The target is the BRCT domain of DNA ligase 2 from Deinococcus deserti: VRGEQLAGLNFVITGSLSQPRDELKALLEAAGARVTGSVTRKTSYLIAGQDAGSKLDRARELAVPVLDEAALGTLLHQRGVQLPGVQAS

The starting binder is an antibody Fv, numbered sequentially along each chain: VH: EVQLVESGGGLVQPGGSLKLSCAASGFTFSDYSMNWVRQAPGKGLEWVARIEKPEDDYDTYYADSVKDRFTISRDDSKNTAYLQMNNLKTEDTAVYYCARLGVTAGNKKSYWGQGTLVTVSS VL: QTVVTQEPSLTVSPGGTVTLTCGSSTGAIRPWNSVNWVQQKPGQAPRGLIGSFFLLVSGTPARFSGSLLGGKAALTLSGVQPEDEAEYYCLLYHGNLYVFGGGTKLTVL

The site on the target takes in a loop from S16 to P20, the helix that follows with acidic D22 and E23, a helical patch from E69 to L76, and a loop from L83 to V86. All structures and binding effects described here are computed predictions, not measurements. Each step makes one substitution in the template, meaning the best design so far.

Step 1. What does heavy-chain V103->D, in CDR-H3, do to the starting design?

Result: It comes out behind in the prediction. The valine only grazes target E23, and the aspartate variant cannot be placed reliably on the target. Repulsion from E23 is a plausible cause, but no dependable structure confirms it.

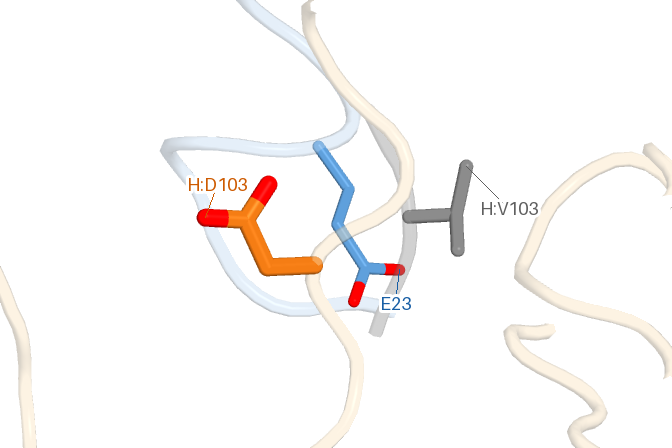
Heavy-chain V103->D is shown near target E23, with the old side chain gray, the new one orange and the target's residues blue. The close-ups each come from a single predicted structure, whose polar contacts are dashed; a bond that most other predictions lack is treated as absent in the text.

Step 2. How does light-chain S34->R, in CDR-L1, fare?

Result: It is predicted to be severely damaging. The serine makes a backbone-to-backbone hydrogen bond with target S18, rests against Q19 and hydrogen-bonds to E23. The arginine variant yields no trustworthy model of the complex. Although its charge complements E23, arginine is probably too large for this snug position.

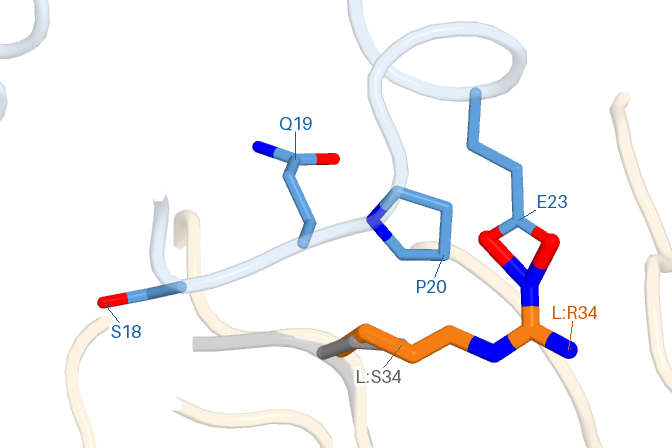
Light-chain S34->R is shown with target S18, Q19, P20 and E23.

Step 3. What follows from heavy-chain D56->Y, in CDR-H2?

Result: The substitution is predicted to boost binding and enters the template. The aspartate holds a negative charge close to target D22, whereas tyrosine lies against R21 and D22 and hydrogen-bonds to the latter. Heavy-chain E52 also ceases to sit close to D22. The gain likely combines relief of repulsion with new contact.

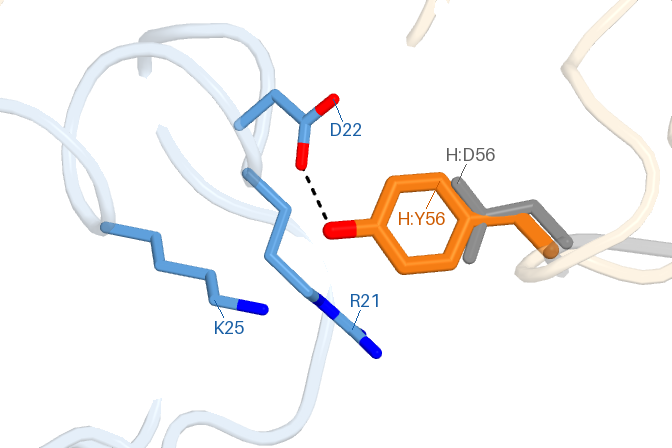
Heavy-chain D56->Y appears beside target R21, D22 and K25.

Step 4. How does heavy-chain G102->E, in CDR-H3, compare with the new template?

Result: It comes out ahead in the prediction and is carried forward. Glycine hardly reaches target E23, while glutamate settles against P20. It also brings its charge near acidic D22 and E23, so the added packing presumably outweighs an electrostatic cost.

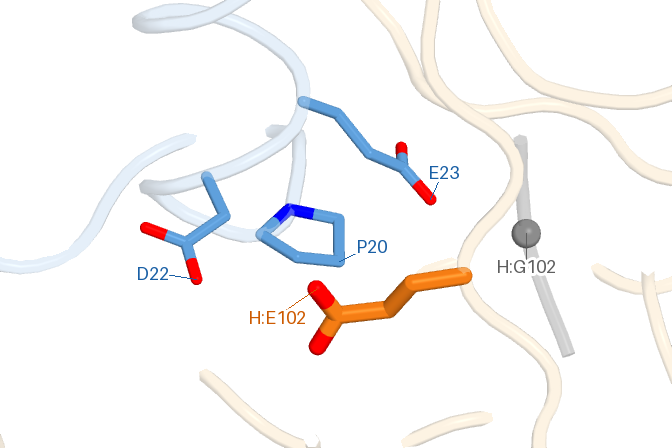
Heavy-chain G102->E is drawn with target P20, D22 and E23.

Step 5. What is the effect of light-chain F53->S, in CDR-L2?

Result: Binding is predicted to diminish, so phenylalanine stays. Its ring spans target E23, L24, L27, L83 and P84, whereas serine just brushes L27. Neighboring light-chain F54 also loses touch with target G85. A small polar group seems unable to cover this largely hydrophobic patch.

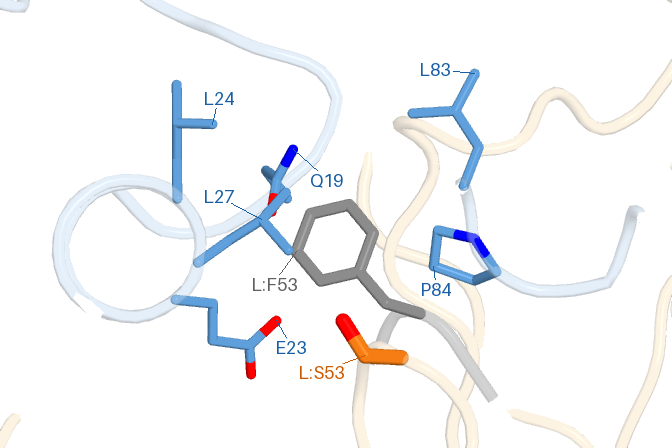
Light-chain F53->S is shown among target E23, L24, L27, L83 and P84.

Step 6. What happens with heavy-chain K53->I, in CDR-H2?

Result: The variant falls far behind in the prediction. Lysine forms a salt bridge with target D22, which isoleucine scarcely contacts, and heavy-chain Y56 loses its hold on D22 as well. New links appear from heavy-chain S33, E52 and E55 to target D22, R21 and K25, respectively, but they apparently cannot replace the original arrangement.

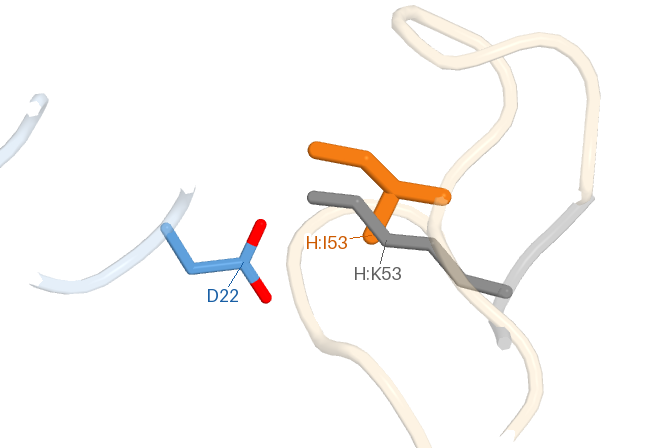
Heavy-chain K53->I appears next to target D22.

Step 7. Where does heavy-chain R50->E, also in CDR-H2, rank?

Result: It is predicted to be highly damaging. The arginine has no consistent contact with the target, and the variant's placement is uncertain, so contacts do not explain the loss. Reversing a charge near an acidic site, or disturbing the antibody's own loops, might be responsible.

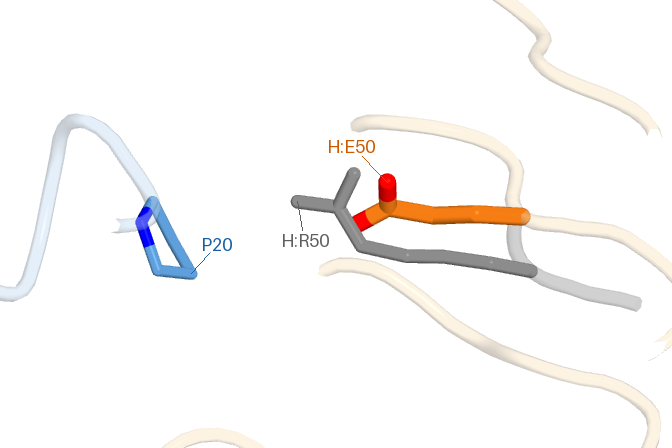
Heavy-chain R50->E is drawn with target P20.

Step 8. What does heavy-chain E102->Y do in CDR-H3?

Result: It is predicted to diminish binding, and glutamate remains. Tyrosine leans on target D22 and E23 instead of P20. Heavy-chain E55 gains a salt bridge to target K25, but light-chain S34 loses its hydrogen bond to target E23, and light-chain F53 leaves target L24. Removing the like charge appears not to repay these losses.

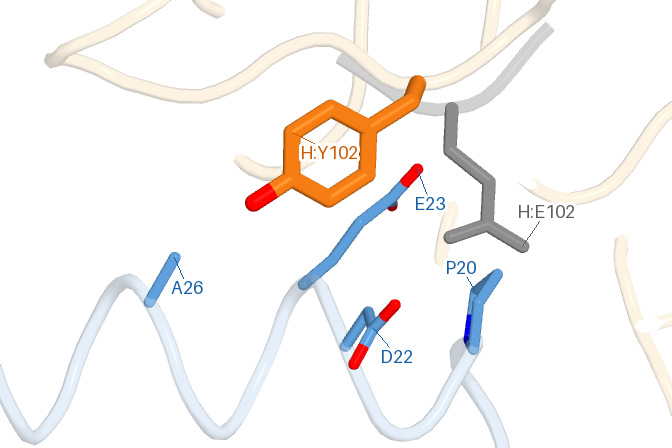
Heavy-chain E102->Y is shown with target P20, D22, E23 and A26.

Step 9. How does the design respond to light-chain S52->A, in CDR-L2?

Result: The substitution is predicted to be tolerated, ranking about level with the template, which keeps serine. Both residues sit against target E23, suggesting that the hydroxyl adds little here.

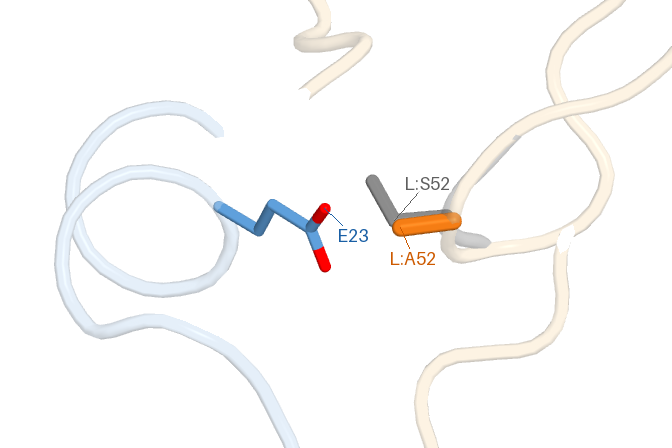
Light-chain S52->A appears beside target E23.

Step 10. What comes of light-chain W32->N, in CDR-L1?

Result: The prediction puts it behind the template. Tryptophan covers target E69, A70 and G73 and has a backbone hydrogen bond to Q19. Asparagine offers only a hydrogen bond to E69, and light-chain F53 loses contact with target E23. The polar contact is probably a poor trade for broad nonpolar coverage.

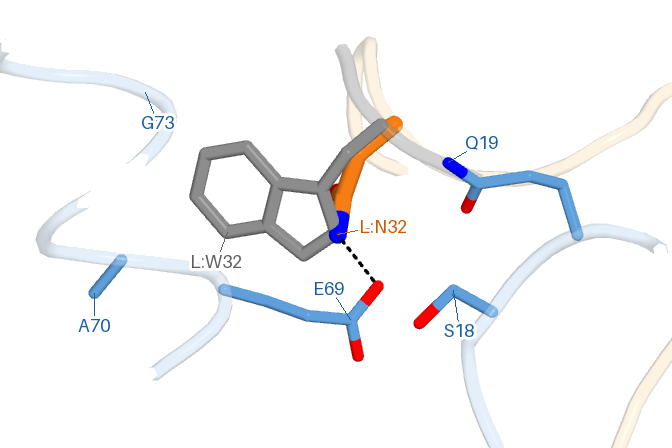
Light-chain W32->N is drawn with target Q19, E69, A70 and G73.

Step 11. How does heavy-chain E102->W, in CDR-H3, fare?

Result: Predicted binding drops sharply. Like tyrosine, tryptophan gives up target P20 for D22 and E23, and heavy-chain E55 pairs with target K25. Meanwhile heavy-chain T104 comes off target E23 and light-chain F53 off target L24. The larger ring does worse, which suggests that bulk here unsettles the surrounding interface.

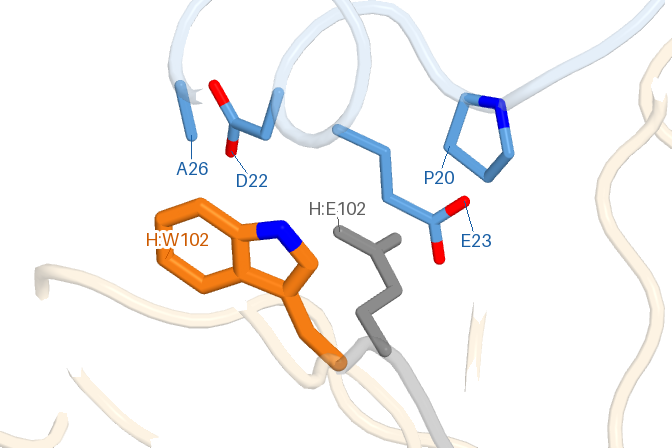
Heavy-chain E102->W is shown near target P20, D22, E23 and A26.

Step 12. What is the effect of light-chain W32->L, in CDR-L1?

Result: It is predicted to be advantageous and joins the template. Leucine preserves the backbone hydrogen bond to target Q19 and shifts its packing from E69, A70 and G73 to L72 and L76, though light-chain P31 loses contact with target L83. Taken with the asparagine variant, this suggests that hydrophobic fit matters more than size.

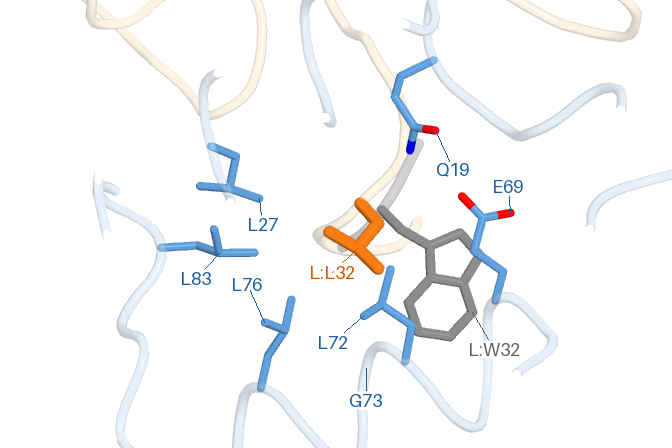
Light-chain W32->L appears among target Q19, E69, L72, G73 and L76.

Step 13. What happens with light-chain S52->Y, in CDR-L2?

Result: It comes out roughly even in the prediction and is not adopted. Tyrosine reaches target L27 and P84 in place of E23, and light-chain P31 and F53 gain contact with the target loop around P84. Possibly offsetting this, light-chain L32 parts from target L76, light-chain F53 from target E23, and light-chain S34 loses its backbone bond to target S18.

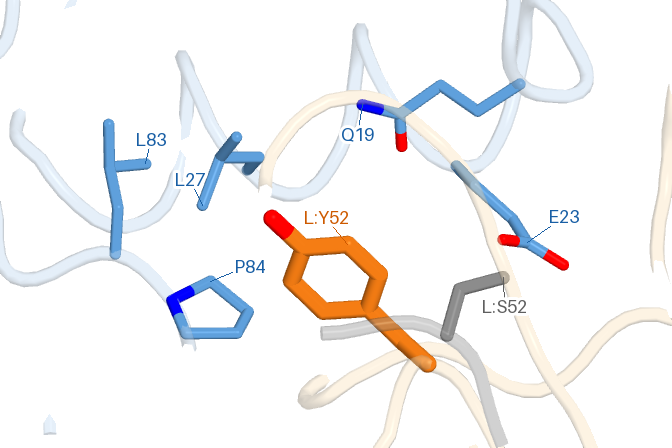
Light-chain S52->Y is drawn with target E23, L27, L83 and P84.

Step 14. Where does light-chain N33->T, in CDR-L1, rank?

Result: Predicted binding is essentially unchanged, and the template stands. Either residue merely skims target S18, which may explain the indifference. Nearby, light-chain P31, F53 and F54 rearrange their contacts along target L83 to V86.

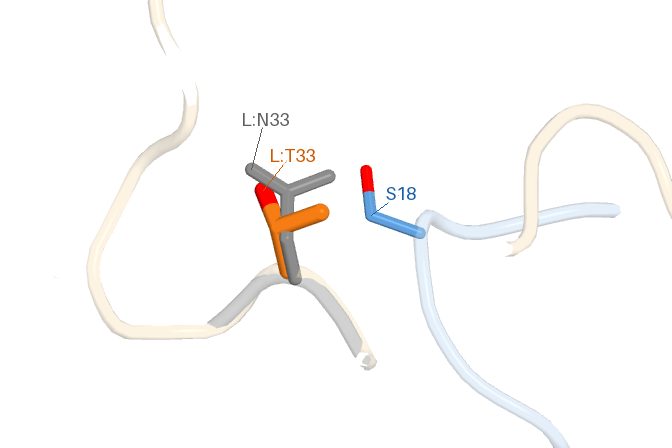
Light-chain N33->T is shown beside target S18.

Step 15. What does light-chain Y93->H do in CDR-L3?

Result: It is predicted to be damaging. Both rings lie along target S18, Q19 and P20, so the contacts offer no clear explanation. The smaller, more polar histidine may cover this loop less well.

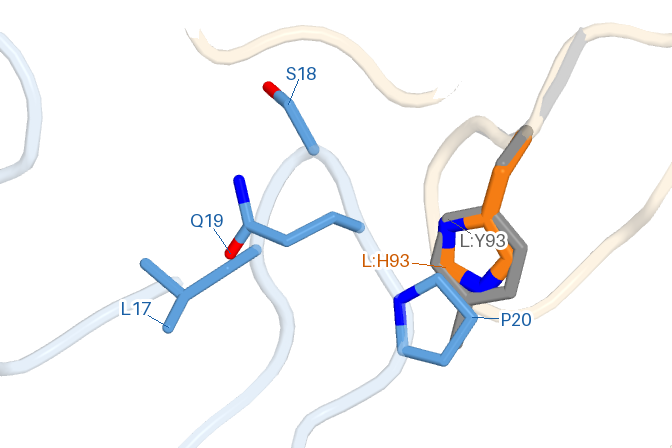
Light-chain Y93->H appears with target L17, S18, Q19 and P20.

Step 16. How does light-chain Y93->K, at the same position, compare?

Result: Lysine comes out behind tyrosine in the prediction. It follows the same target residues and adds a hydrogen bond to the backbone of L17. Target E23 gains contacts with heavy-chain E102 and V103 but loses its hydrogen bond with light-chain S34. A flexible chain may be a weaker match for this loop than tyrosine's broad ring.

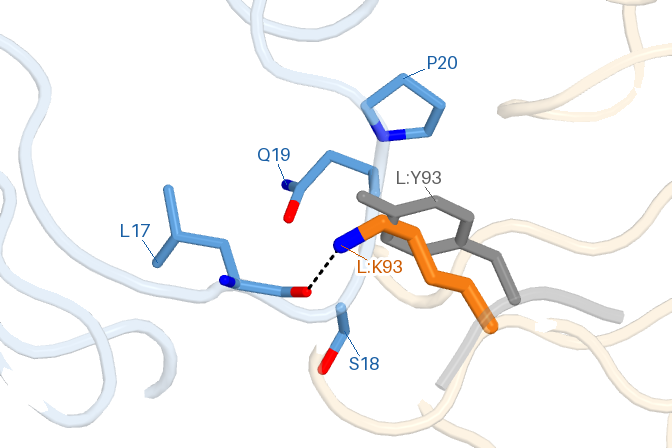
Light-chain Y93->K is drawn with target L17, S18, Q19 and P20.

The best design overall carries heavy-chain D56->Y, heavy-chain G102->E and light-chain W32->L. It comes out far ahead of the start in the prediction, and its interface is modelled with confidence.

Its sequence is: VH: EVQLVESGGGLVQPGGSLKLSCAASGFTFSDYSMNWVRQAPGKGLEWVARIEKPEYDYDTYYADSVKDRFTISRDDSKNTAYLQMNNLKTEDTAVYYCARLEVTAGNKKSYWGQGTLVTVSS VL: QTVVTQEPSLTVSPGGTVTLTCGSSTGAIRPLNSVNWVQQKPGQAPRGLIGSFFLLVSGTPARFSGSLLGGKAALTLSGVQPEDEAEYYCLLYHGNLYVFGGGTKLTVL

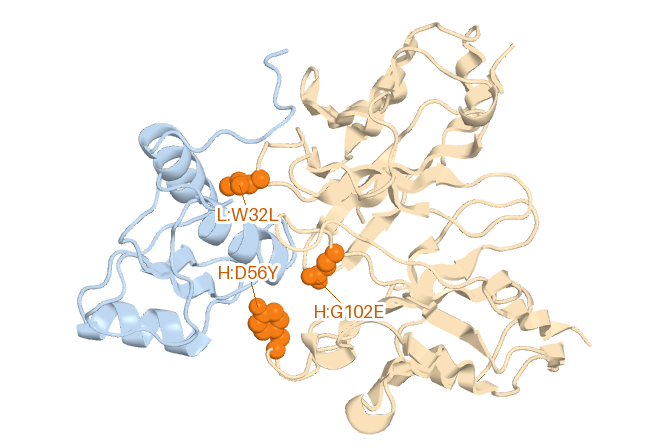
The whole final complex shows the target in pale blue, the binder in pale orange and the side chains that differ from the start as orange spheres.

Around target D22, the predictions favor a positive partner at heavy-chain K53 and a neutral, hydrogen-bonding ring at heavy-chain Y56. Along the target's S18 to P20 loop, they favor a small polar residue at light-chain S34, tyrosine at light-chain Y93, and a side chain that reaches target P20 without aromatic bulk, as heavy-chain E102 does. On the hydrophobic surfaces, they prefer light-chain F53 against target L27 and light-chain L32 against target L72 and L76. Light-chain positions 33 and 52 accept the substitutions tried.

The predictions argue against acids at heavy-chain positions 50, 56 and 103, large rings at heavy-chain 102, arginine at light-chain 34, and small polar replacements at light-chain 32 and 53. Charge alone is an incomplete guide, since heavy-chain E102 is favored despite the acidic target residues beside it.